The target is a putative isomerase from Acidobacteriaceae.

Target sequence: MTNLEALHVYRRYVETWKPISDAQRKSILSEVFDENVEYLVPEYVGGTSAAIEDMERFQKQYPGAHFDIENVSTHHAVALFKWVLILPEGKVTVKGHDCIRFSPAGKIESLLTFGPASPKS

Starting minibinder sequence: STLLARFEDEMANVYLLMTPAQLRAVERVHQLLKKNPGAHPGAMRRALERFEAVARRHAAGEVGDREYVRAAVRFLGELDRLYSQ

Folding the sequences together gives this model.
Amino acid sequence: MTNLEALHVYRRYVETWKPISDAQRKSILSEVFDENVEYLVPEYVGGTSAAIEDMERFQKQYPGAHFDIENVSTHHAVALFKWVLILPEGKVTVKGHDCIRFSPAGKIESLLTFGPASPKS
Amino acid sequence: STLLARFEDEMANVYLLMTPAQLRAVERVHQLLKKNPGAHPGAMRRALERFEAVARRHAAGEVGDREYVRAAVRFLGELDRLYSQ
């Protein structure tokens, strides 16, 4: 897994946090998430369904918000992404990190988030 | 490291400065190179060395983001033309 390959996969994953349709979100996640993905964030533990619930809660709380990637570091099949939260008006930045392990097929098999449990509770 | 690996490193370094359209070009050229990585080793090396020179100047603060990205786009176009045969 190269930095470029990790960026391709993670950028597509980040799209699922935008206000897209349920069908689009599930389609993208089926491409980037391993079937048995471990989704570990402060408020959610589980697989793909836990991630979808988290994304839906996020969009209800912050309509039109999204995340950007600030930087990446990889070694072996592991990547550390620094993300930033962008509100629709372009303001208020919360930053955090996603630690990701990739499967041999290049899908996300483990995603651990470090940062605020809720950006603006 | 291989020419493909060097391409991957260089594109990863400029990735976050690029627009979505430019990133689609990165993905397209990346797939072309993976299909036939050894097809044009001399031309590929020369193109890569030219881009790497700009990237080093960018890392040194001698070249701004706009010029760096523009060089990346020219590099991608050159490879696309070379590998799209």

All structures and outcomes described here come from computation, and none has been measured by experiment.

## Mutant 1

The binder receives F7→I and H30→L. In helix 1, F7 only grazes target L4, while H30 in helix 2 rests against it. Taken together, the substitutions amount to a large predicted loss for binding. The model finds no reliable placement for the binder, perhaps because branched aliphatic side chains fit around target L4 less well than the rings they replace. The starting design remains the parent sequence.

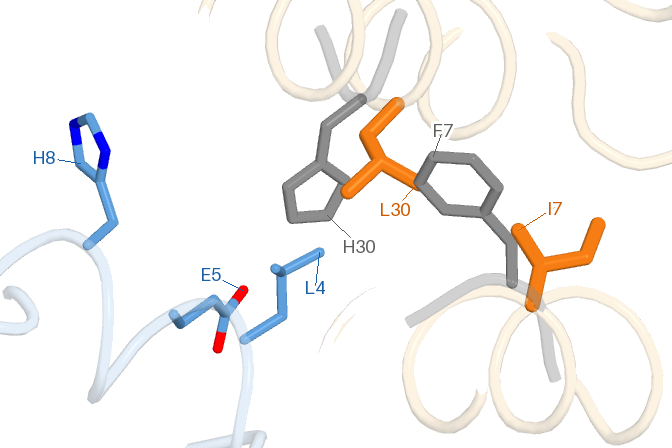
H30→L and F7→I near target L4, E5 and H8, with old side chains gray, new ones orange and target residues blue. Here and below, any dashes link polar atoms that lie close in one sampled model; the discussion ignores those that don't recur across predictions.

## Mutant 2

A12→K and Y15→T both alter binder helix 1. A12 touches target N3 and L4, while Y15 lies against target L4, L7, H8 and R11 and hydrogen-bonds to that histidine. When the pair is modeled, the complex is greatly destabilized. No dependable binding geometry emerges. Lysine may crowd the alanine's site, or threonine may be too short to cover the tyrosine's surface. Neither is kept.

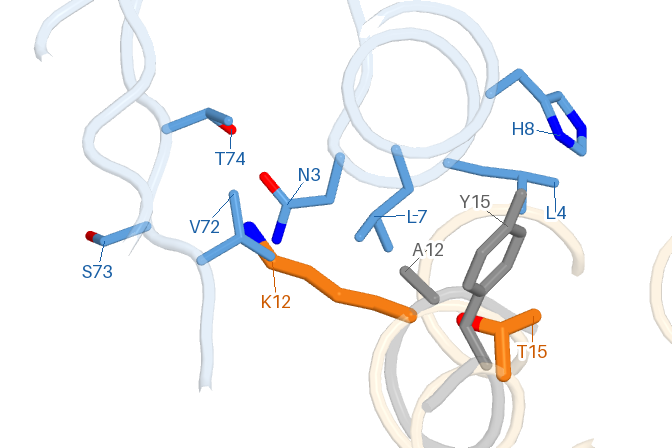
Y15→T and A12→K, overlaid on the parent's pose near target N3, L4, L7 and H8.

## Mutant 3

A5→S in helix 1, T19→S in the following loop and Q22→E in helix 2 replace binder residues with no lasting target contact. This mutant is predicted to engage the target about as strongly as the parent sequence does. The new residues also stay clear of the target. Binder Y15 loses its hydrogen bond to target H8, which suggests that this bond is dispensable. The parent sequence is unchanged.

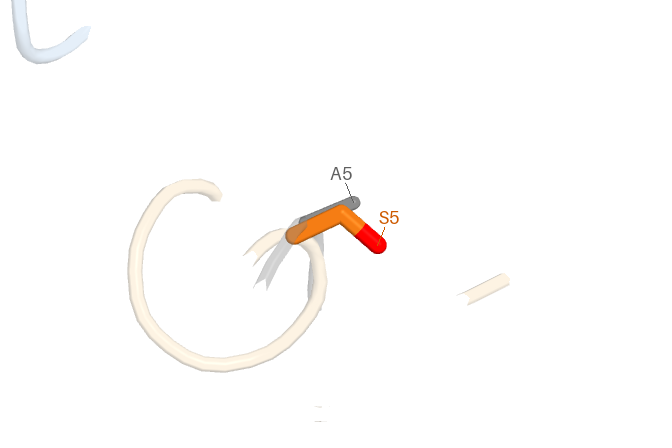
A5→S, with no target residue near enough to draw.

## Mutant 4

T19→S returns, paired with R24→D in helix 2. Neither original binder residue touches the target consistently. With these substitutions, the binder is expected to bind more avidly. D24 forms a salt bridge with target R11, although binder Y15 again gives up its hydrogen bond to target H8. Since T19→S was part of a neutral mutant, the likelier cause is the charge reversal, which offers an acid to a target arginine. Both substitutions enter the parent sequence.

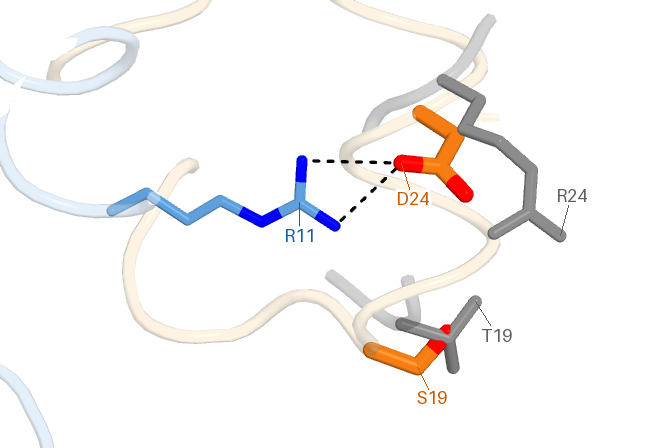
R24→D and T19→S, shown with target R11.

## Mutant 5

This mutant combines Y15→R with L23→V and E27→K in helix 2. Binder Y15 touches target L4, L7 and R11 and hydrogen-bonds to the L7 backbone. Binder L23 leans on target R11, and E27 touches target H8 and pairs with target R12. The combination is a large loss for predicted binding and is discarded. No clear pose remains, plausibly because two added positive charges face a pair of target arginines, though losing the tyrosine ring may also matter.

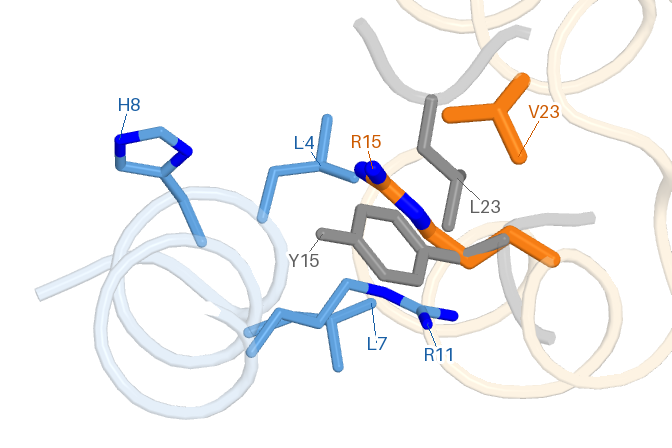
Y15→R and L23→V beside target L4, L7, H8 and R11.

## Mutant 6

E27→D shortens the binder acid that touches target H8 and bridges to target R12, while A39→R changes a loop residue outside the interface. The calculation places this mutant below the parent sequence, which is retained. D27 still touches target H8 but loses the salt bridge, probably for lack of reach. The contact of binder F7 with target L4 and the hydrogen bond of binder H30 to target H8 also disappear, although Y15 regains its packing and hydrogen bond with that histidine.

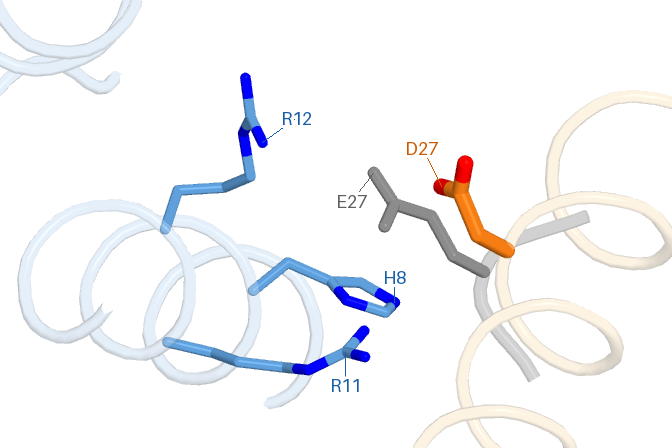
E27→D beside target H8, R11 and R12.

## Mutant 7

L23→E now accompanies E27→D. Binder L23 rests on target R11, and E27 contacts target H8 and R12. On balance, the prediction is a large loss for binding. E23 gains a salt bridge to target R11 and D27 hydrogen-bonds to target H8, but the bridge to target R12 is gone, as is the bond from binder H30 to target H8. Another acid for an arginine already paired with binder D24 apparently cannot repay these losses. Both substitutions are dropped.

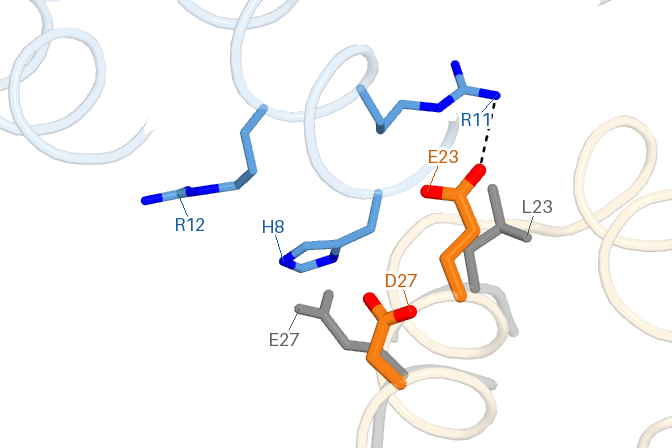
E27→D and L23→E with target H8, R11 and R12.

## Mutant 8

L23→Q and Q31→L both lie in binder helix 2, where L23 touches target R11 and Q31 has no regular target partner. In the model, the complex is stabilized. Q23 keeps the contact with target R11, L31 stays off the interface, and binder Y15 recovers its packing and hydrogen bond with target H8. A neutral polar side chain may suit the arginine's surroundings better than leucine, but the two substitutions are not tested separately. Both are carried forward.

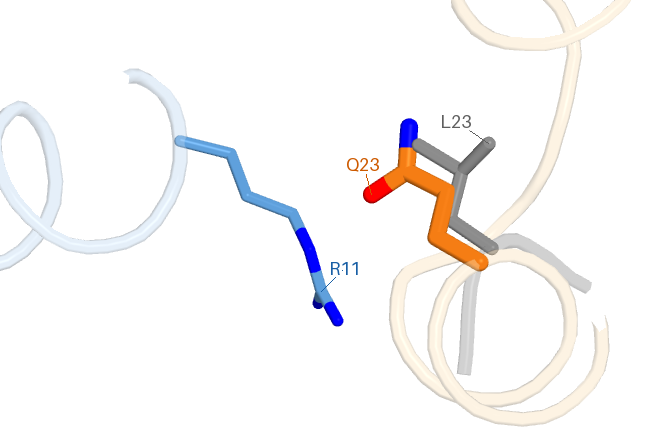
L23→Q next to target R11.

## Mutant 9

The substitutions are E8→P and D24→Y. Binder E8, in helix 1, touches target T2 and L4 near the like-charged target E5, and D24 pairs with target R11. The mutant is computed to engage the target far less strongly than the parent sequence does, and is set aside. It has no convincing pose. Proline lacks the backbone NH that a helix uses and may distort helix 1, while tyrosine cannot supply the aspartate's charge.

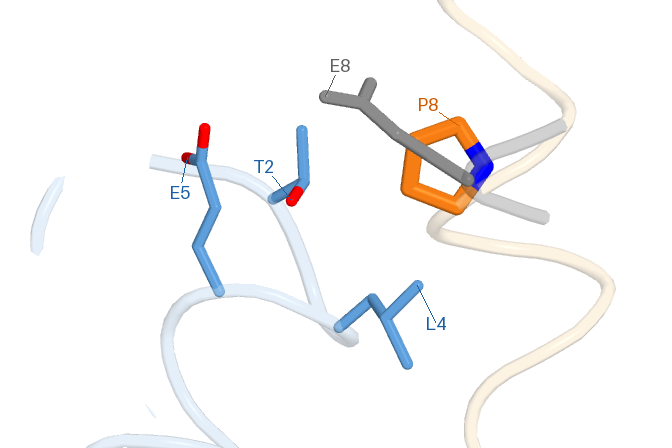
E8→P near target T2, L4 and E5.

## Mutant 10

V26→A trims a binder helix 2 residue that touches target L4, while V63→I and G64→S alter a loop outside the interface. With all three, the model suggests, the binder may well bind more avidly. A26 only brushes target H8, and the loop residues still make no lasting contact. The contacts do not explain the gain, which might arise from how the binder's own helices settle together. This mutant becomes the parent sequence.

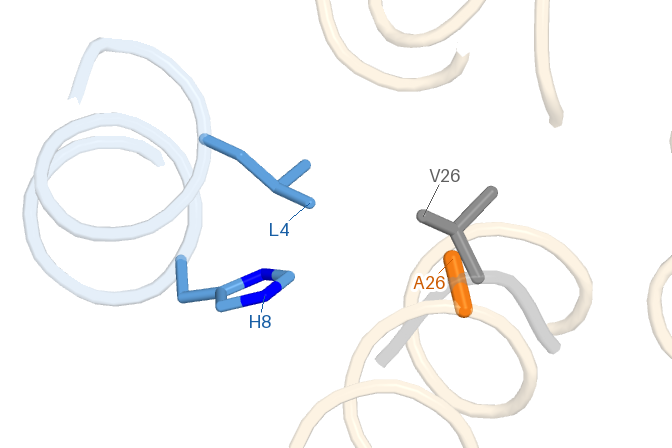
V26→A with target L4 and H8.

## Mutant 11

Y15→R is paired with D24→H. Binder Y15 now spans target L4, L7, H8 and R11, hydrogen-bonding to the last two, and D24 bridges to target R11. The pair is a large predicted loss for binding. The binder can no longer be placed with confidence. A likely explanation is that target R11 loses an acidic partner just as its aromatic neighbor becomes a positive charge. The parent sequence stands.

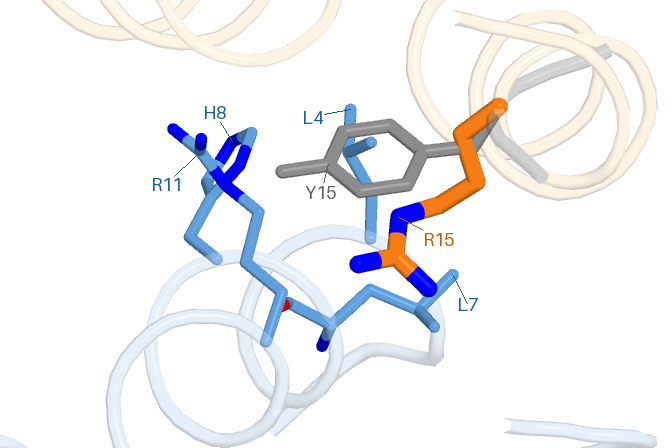
Y15→R, overlaid on the parent's pose beside target L4, L7, H8 and R11.

## Mutant 12

Q23→L restores the binder's original leucine where glutamine touches target R11, and G38→R changes a loop residue with no target partner. Modeling ranks this mutant below the parent sequence, so neither substitution is kept. L23 still meets target R11, but binder L16 loses contact with target L7. The result agrees with mutant 8 in suggesting a preference for glutamine, although replacing a loop glycine could carry its own cost.

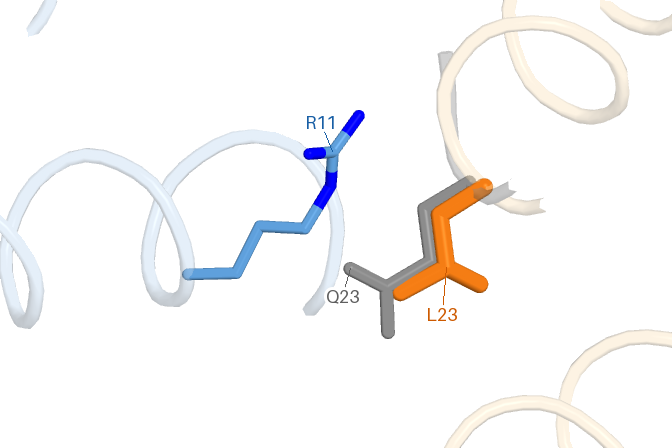
Q23→L next to target R11.

## Mutant 13

A12→L, E27→M and H30→M make the binder's face more hydrophobic. A12 touches target N3 and L4. E27 touches target H8 and now bridges to target R11 and R12, while H30 touches target L4 and hydrogen-bonds to target H8. Overall, the set reads as a predicted loss for binding and is rejected.

L12 touches only target N3, M27 lies against target L4, E5 and H8, and M30 meets target E5. A hydrogen bond to target R11 passes from binder Y15 to Q23, and binder F7 leaves target L4. The new nonpolar contacts probably fail to make up for the lost salt bridges.

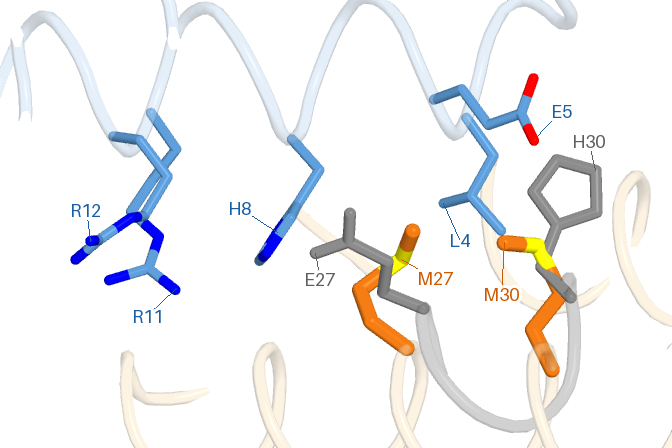
E27→M and H30→M among target L4, E5, H8, R11 and R12.

## Mutant 14

This mutant carries E8→Q, L16→H and E27→D. Binder E8 touches target T2 and L4 near target E5, L16 in helix 1 touches target L7 and I69, and E27 engages target H8, R11 and R12. Once modeled, the complex is severely destabilized, and the parent sequence is kept. No trustworthy pose is found. Any relief of repulsion from target E5 seems outweighed, perhaps by the shorter acid or by a polar histidine facing hydrophobic residues.

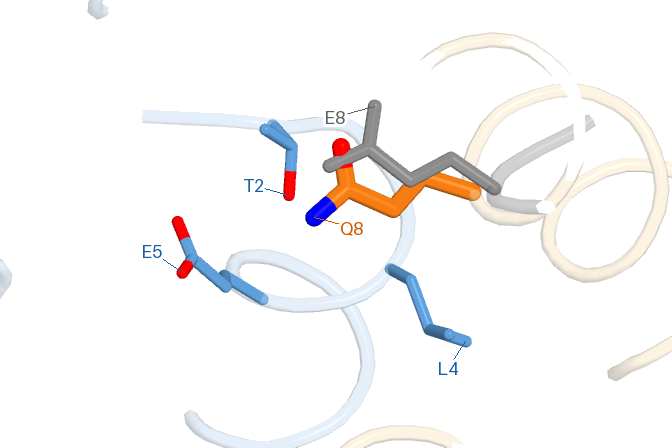
E8→Q near target T2, L4 and E5.

## Mutant 15

E8→L and K34→N remove two binder charges near target E5. E8 rests on target T2 and L4, while K34 in helix 2 forms a salt bridge with target E5. The mutant is predicted to engage the target much less strongly than the parent sequence does. The binder adopts a different pose, with L8 against target L7 and N71, and N34 hydrogen-bonded to target N71. The original charged residues may help set its orientation, and both are retained.

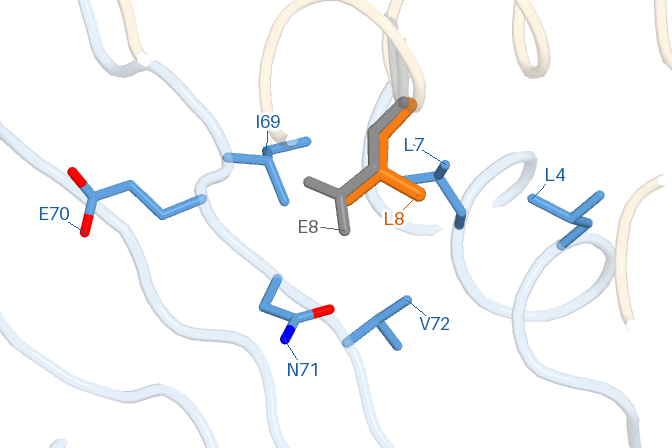
E8→L, with the parent binder overlaid on the new pose near target L4, L7, I69 and N71.

## Mutant 16

The substitutions are L16→Y, D24→E and H30→F. Binder L16 touches target L7 and I69, D24 pairs with target R11, and H30 touches target L4 while hydrogen-bonding to target H8. With these changes, the binder is expected to bind far less avidly. No well-defined complex results. Tyrosine may be too bulky, glutamate may misplace its charge, and phenylalanine cannot make the histidine's hydrogen bond. None is adopted.

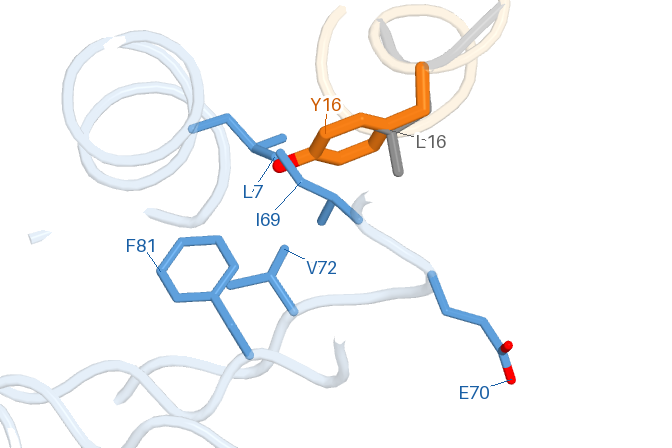
L16→Y, overlaid on the parent's pose near target L7, I69, E70, V72 and F81.

## What the target wants

The best design is mutant 10, whose predicted binding is far better than that of the starting design and whose interface is modeled with confidence. It carries T19→S, L23→Q, R24→D, V26→A, Q31→L, V63→I and G64→S.

Final sequence: STLLARFEDEMANVYLLMSPAQQDAAERVHLLLKKNPGAHPGAMRRALERFEAVARRHAAGEISDREYVRAAVRFLGELDRLYSQ

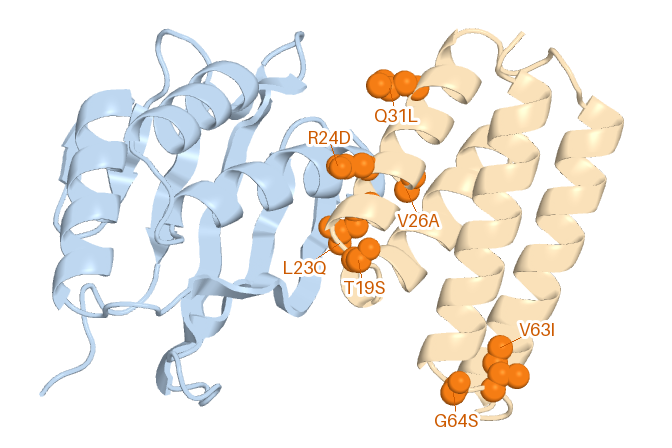
The final complex, with the target pale blue, the binder pale orange and side chains that differ from the start as orange spheres.

The predictions favor close packing around target L4, supplied by binder F7, E8, M11, a small A12 and H30. They also favor an aromatic side chain at binder position 15, where tyrosine spans target L4, L7, H8 and R11, and a medium-sized hydrophobic one at 16, facing target L7 and I69.

Around this core, they favor complementary polar groups. Binder D24 and E27 pair with target R11, with E27 also reaching target R12 and neutral Q23 alongside. Binder H30 hydrogen-bonds to target H8, and binder K34 pairs with target E5.

Because the substitutions come in groups, individual preferences remain inferences. With that caution, the predictions favor avoiding positive charges opposite the target's arginines, a shortened or uncharged residue at binder position 27, proline within helix 1, and larger side chains at binder positions 12 and 16.